Target, a YdhG-like domain-containing protein from Actinomycetota: MPRTVIDDYLDTVAPVPRATLEKLRQDLHSLLPGVEECISYGLPAFRHDGVVLAAFAAGKQFCSYYPMSGSVLSRIPEAERFEQTKGSLHFDHDRPLPKALVKKMVNERRRIELEKRAKRVKK

Starting minibinder: NILVFLRKEFSKLKKFVEKELVESRQSKNSDEYITTFLISPINILEEIIDKLQDLIDEEEASQ

Predicted starting complex, target first:
Amino acid sequence: MPRTVIDDYLDTVAPVPRATLEKLRQDLHSLLPGVEECISYGLPAFRHDGVVLAAFAAGKQFCSYYPMSGSVLSRIPEAERFEQTKGSLHFDHDRPLPKALVKKMVNERRRIELEKRAKRVKK
Amino acid sequence: NILVFLRKEFSKLKKFVEKELVESRQSKNSDEYITTFLISPINILEEIIDKLQDLIDEEEASQ
């Protein structure tokens, strides 16, 4: 089984946030069969159908989920209880994101991408 | 066309911020606050560029 760039990243992360991000990693694979692990903007990231749909990182103070669009978090009421910026959602090192929330964030990002593609399909 | 000009200028700015984020992530000085600080404007610029592209497309369709 080949190692990925995300394994390299997670090896640098302290055990508690590592476990939290590993759960998120597994949820993303469950939600996006065939997703590719990559580096985007220097962040461990997840590419599906040619588009980076999610990224994450462990910081010293908190973990972050990056929906890779400024329009995702504002459309998800369940995200409101988390500290966030327009492009990032923050969660505690020991508190994995609920899979249902990850699903909503991923699905909204995919919807945005599919809408964009429908508008830009031209010859 | 002013819309095409603005889209190009915002695209240049987005590329600049993207380069700064990548370089920051390669540096030993990287942290979660600087990543958050840089990724948010990238996402905002992307939305601006997409909206400008929508307006350009609408203008062309009305020709």

The binder's first helix meets the target's Y41, G42 and L43. Its second helix runs past the target's G59–F62 loop, strand residue Y66, and the M68–S71 and T85–S88 loops, reaching a basic helix bearing K116, K119 and R120. All structures and outcomes here are computed, not measured. Each design edits the parent sequence, the best binder so far.

Might the E47T, D50Q variant be expected to bind more poorly? Yes, far more poorly, and it has no reliable modelled pose. In the parent, these second-helix acids form salt bridges with target K86 and K116, which neutral side chains cannot replace.

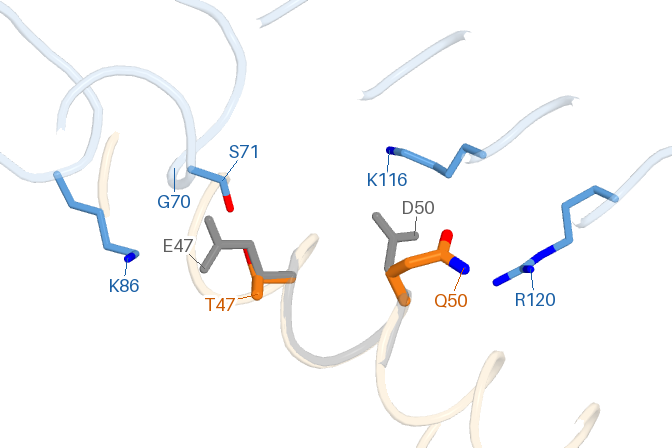
E47T and D50Q overlaid on the parent's pose near target K86 and K116, with old side chains gray, new ones orange and target residues blue. Dashes in these pictures mark polar contacts in a single prediction; only those that persist from model to model count as bonds in the text.

Would S40D with N43M be expected to raise or lower binding? Raise it greatly, and both edits enter the parent sequence. Binder D40 keeps serine's hydrogen bond to target T85, adds one to the G87 backbone and touches K86. Binder M43 extends asparagine's contact with target S69 and G70 to M68. A carboxylate suits backbone NH groups and methionine suits a nonpolar neighbour, so either may contribute.

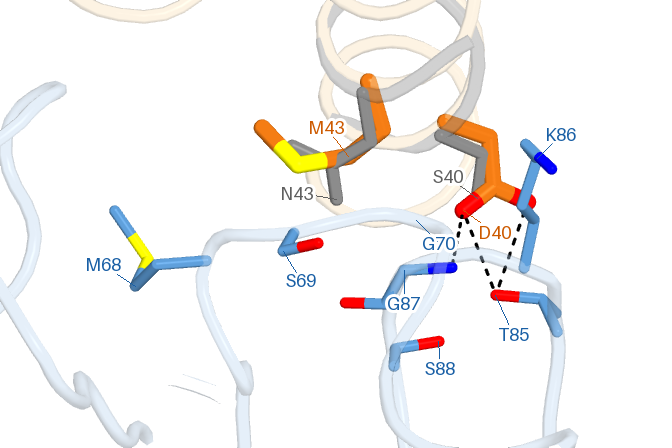
N43M and S40D beside target M68–G70 and T85–S88.

Do E18K, L21V, R25M and D40T improve predicted recognition? No, it worsens sharply, and the binder cannot be placed with confidence. The edits disturb both the first helix's hold on target Y41–L43 and the aspartate's bonds to T85 and G87, so no single cause stands out.

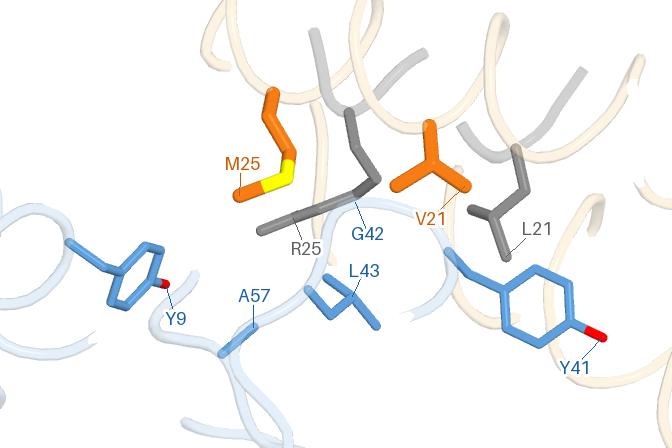
R25M and L21V near target Y41, G42 and L43.

Is L21V with T35I predicted to enhance affinity, reduce it or leave it alone? Reduce it greatly. Binder V21 keeps target Y41 and adds G42 and L43, but I35 only grazes L43 and Y66, where threonine rested. Binder V22 also loses target Y41, suggesting a less snug fit.

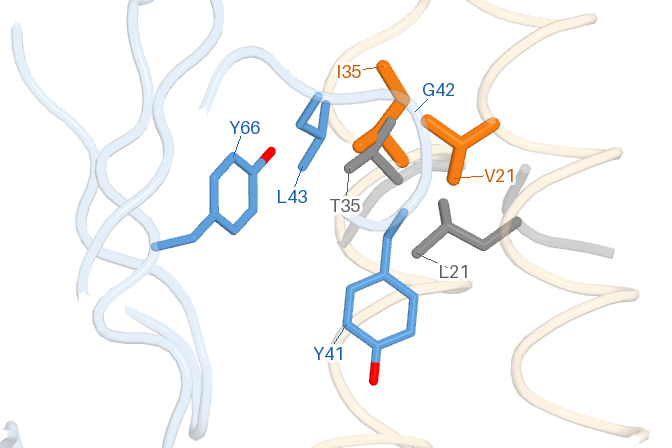
L21V and T35I near target Y41, L43 and Y66.

Might V22E with M43Q be expected to weaken binding? Yes, considerably. Binder E22 only brushes target Y41, against which valine sat. Binder Q43 gains a hydrogen bond to the target's S69 backbone but loses G70. Both positions may prefer nonpolar side chains.

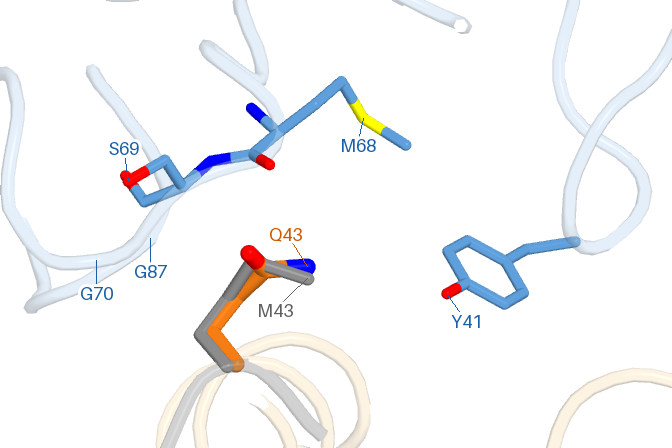
M43Q beside target M68, S69 and G70.

Would L21V, E32D, E47L and Q53N be predicted to raise or lower binding? Lower it, by a wide margin. Binder V21 still meets target Y41, but the shorter D32 lets go of the G59–F62 loop and N53 leaves R120. Binder L47 stays against target K86 without glutamate's salt bridge or its hydrogen bond to S71.

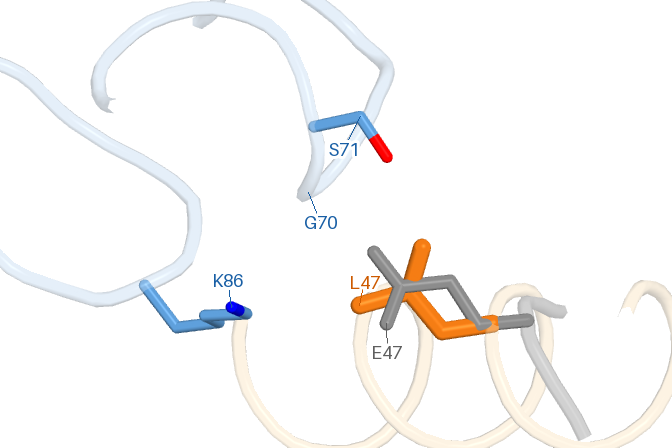
E47L beside target G70, S71 and K86.

Is recognition predicted to improve with L21M, I44L, E47R and D54E? No, it becomes much worse, and the pose shifts. Binder M21 and L44 keep their target partners, Y41 and K86. However, R47 gives up the K86 salt bridge and E54 loses those to K119 and R120. Charge probably matters here, and perhaps side-chain length too.

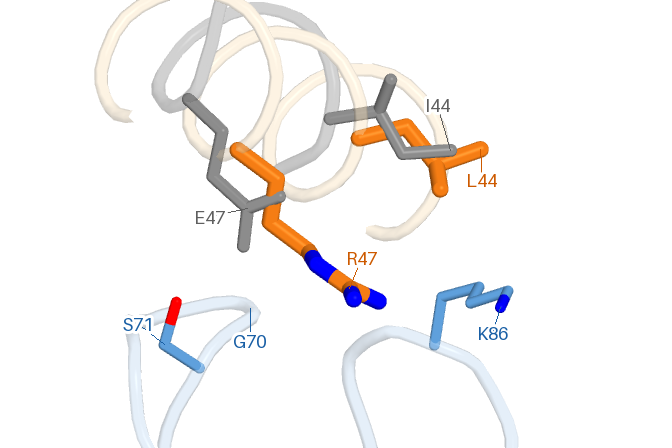
E47R and I44L near target G70, S71 and K86.

How should the predicted effect of V22A, R25M, N29D and I39V be classed? As affinity-enhancing, and all four join the parent sequence. Binder A22 forms a backbone-to-backbone hydrogen bond with target Y41, perhaps because alanine allows a closer approach. Binder M25 covers target G42 and L43 without arginine's hydrogen bond, V39 keeps Y66 while trading Y41 for G87, and loop residue D29 makes no lasting contact. Binder D31 now holds the target's G59–F62 loop in place of E32. The credit cannot be divided among the edits.

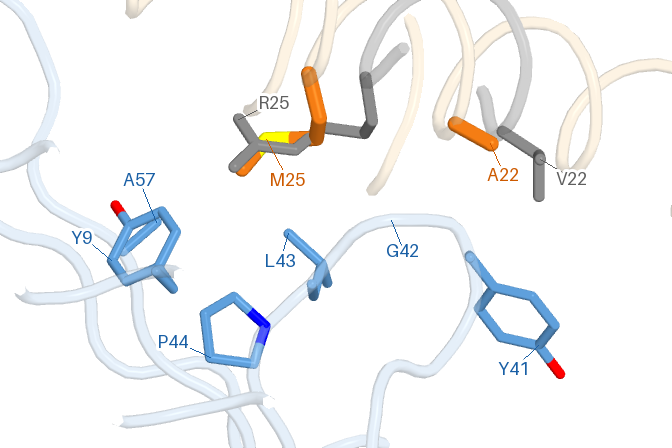
R25M and V22A beside target Y41, G42 and L43.

Might the A22V, M25R, V39I, M43N variant be expected to bind more poorly? Yes, far more poorly, with no dependable pose. It restores the starting residues facing target Y41–L43, Y66 and M68–G70. Keeping binder D40 is apparently not enough to compensate.

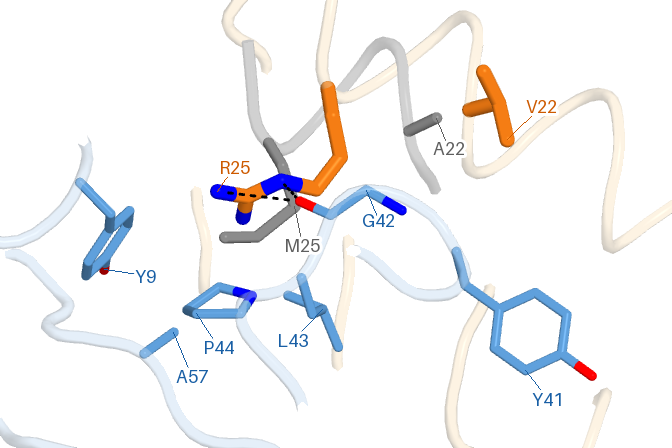
M25R and A22V near target Y41, G42 and L43.

Would L21V with D31N be expected to raise or lower binding? Lower it markedly. The shorter binder V21 loses target L43. Binder D31 hydrogen-bonds to the backbone of target K60, Q61 and F62, whereas N31 makes no stable contact and E32 takes over. A neutral amide probably suits this loop less well than a carboxylate.

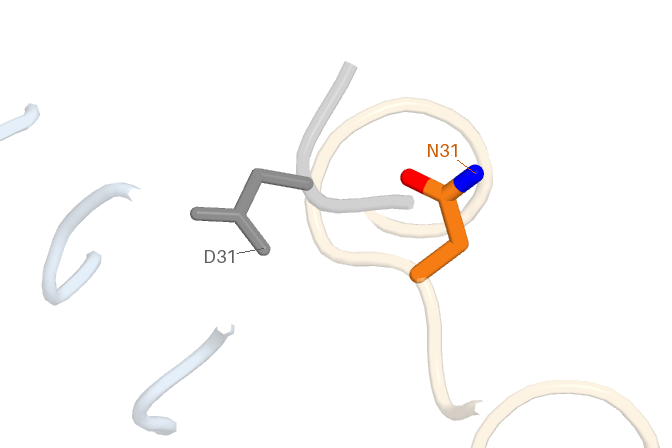
D31N, with the old binder overlaid on the new pose and no target residue close enough to draw.

Do E23K and T36N improve predicted recognition? No, it worsens. Binder position 23 stays off the interface, and position 36 skims target T85 before and after. Binder K28 and D31 lose contacts with the target's G59–F62 loop, which the edited residues' own contacts do not explain.

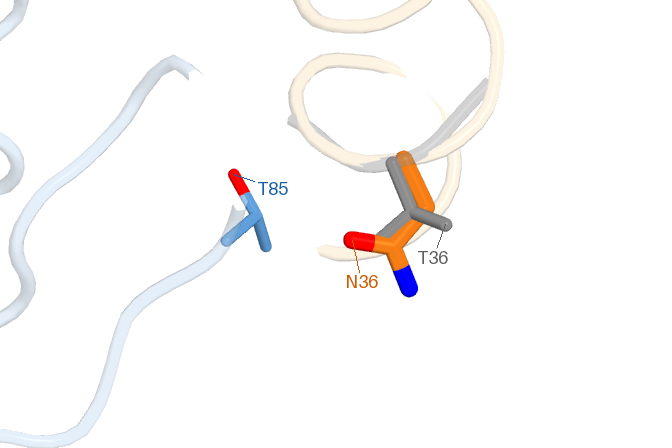
T36N near target T85.

Are A22V, M25R, V39I and M43F together predicted to be affinity-enhancing, reducing or neutral? Strongly reducing. Binder V22 loses the backbone bond to target Y41 and I39 loses G87, although R25 regains its bond to G42. Binder F43 covers target M68–G70 as methionine does. The otherwise identical N43 design lacked a reliable pose, hinting that position 43 prefers a nonpolar side chain.

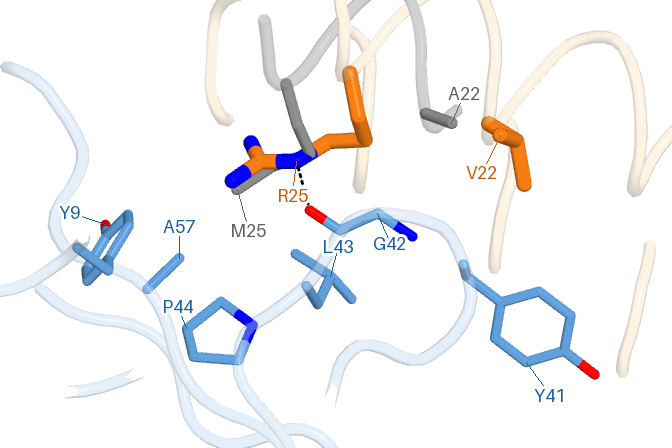
M25R and A22V beside target Y41, G42 and L43.

Might A22P with Q53L be expected to weaken binding? Yes, substantially, and the pose moves. Proline has no backbone NH and tends to distort helices, and binder P22 loses alanine's hydrogen bond to target Y41. Binder L53 drops glutamine's contact with target R120.

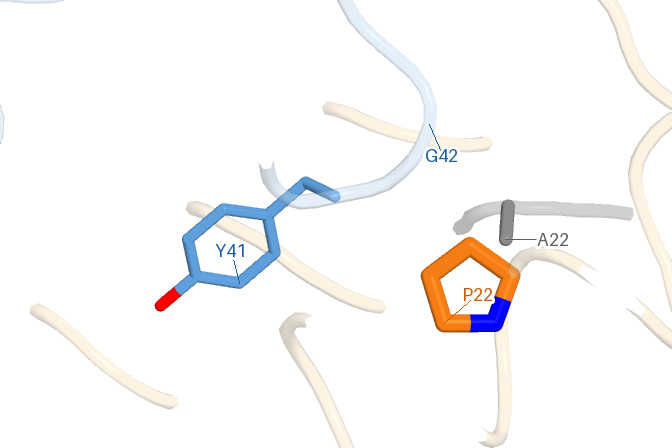
A22P beside target Y41 and G42.

Would L3F with T36N be predicted to raise or lower binding? Lower it. Neither residue at binder position 3 engages the target, and N36, like threonine, only grazes target T85. The hold on target K60 and Q61 loosens, as in the other T36N design, so that shared edit is the likelier cause, by an unclear route.

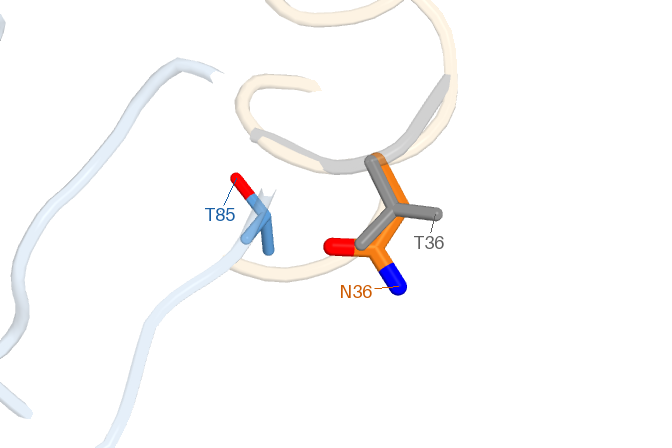
T36N near target T85.

Is recognition predicted to improve with M25R, D31N, V39I and M43F? No, it worsens, and the binder shifts. Binder R25 bonds to target G42, but N31 releases the G59–F62 loop, I39 loses G87 and F43 loses G70. Although A22 remains, its backbone bond to target Y41 disappears, so that bond seems to need more than alanine alone.

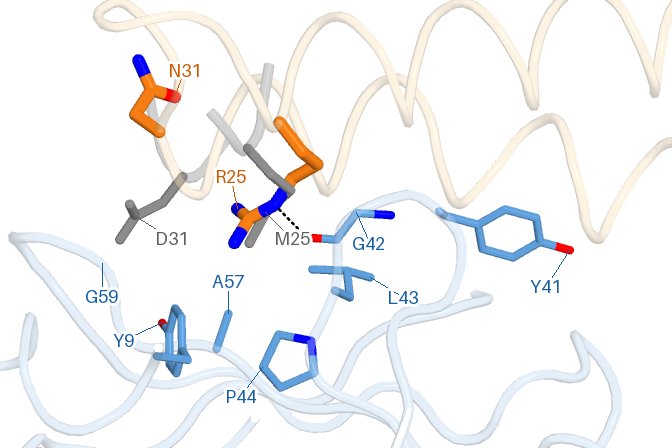
M25R and D31N with target Y41–P44 and G59.

Which way are A22I, D40L, I44R and E46D predicted to move affinity? Far downward, and no trustworthy pose emerges. Isoleucine may crowd target Y41, leucine cannot make aspartate's side-chain bonds to T85–G87, and arginine brings like charge toward K86. Binder D46 may also fall short of glutamate's partner, target K116.

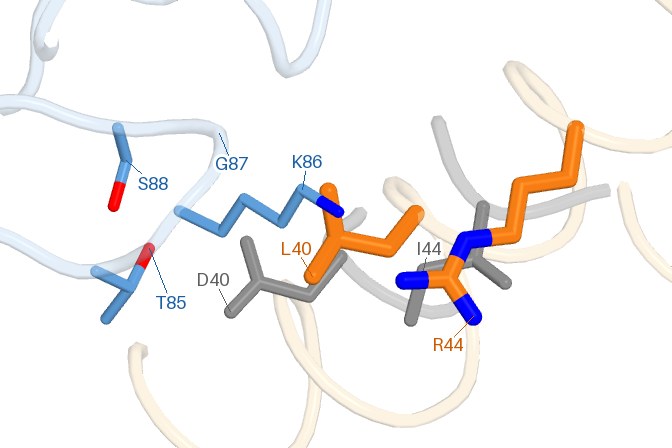
D40L and I44R near target T85–S88.

The best design overall carries V22A, R25M, N29D, I39V, S40D and N43M, and is predicted to bind far better than the start, with a confidently modelled interface.

Final sequence: NILVFLRKEFSKLKKFVEKELAESMQSKDSDEYITTFLVDPIMILEEIIDKLQDLIDEEEASQ

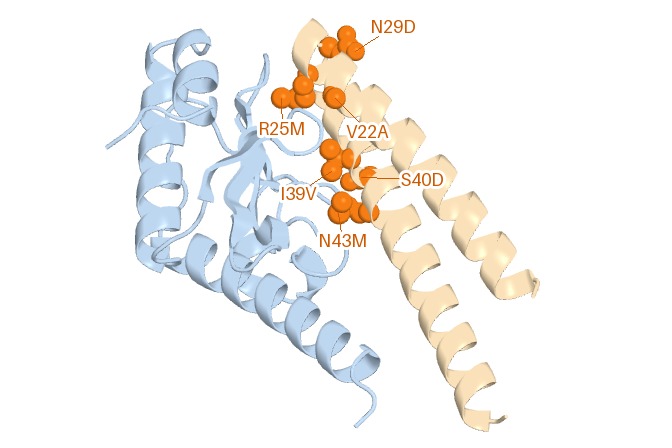
The final complex, with the target pale blue, the binder pale orange and side chains that differ from the start as orange spheres.

Because edits came in groups, the preferences at single positions are inferences. Around target Y41–L43, the predictions favor binder E18 for hydrogen bonding, a small A22, and nonpolar L21 and M25. They favor carboxylates at binder positions 31 and 40 to grip the backbones of the target's G59–F62 and T85–G87 loops. Compact T35 and V39 suit target Y66, and nonpolar M43 suits M68–G70. The target's basic residues call for acids on the binder: E47 for K86, E46 and D50 for K116, D54 for K119 and R120, and D57 for R120.

The predictions weigh against neutralizing or reversing the acids at binder positions 31, 40, 47 and 50, shortening L21, placing proline or a larger side chain at 22, and putting asparagine at 36.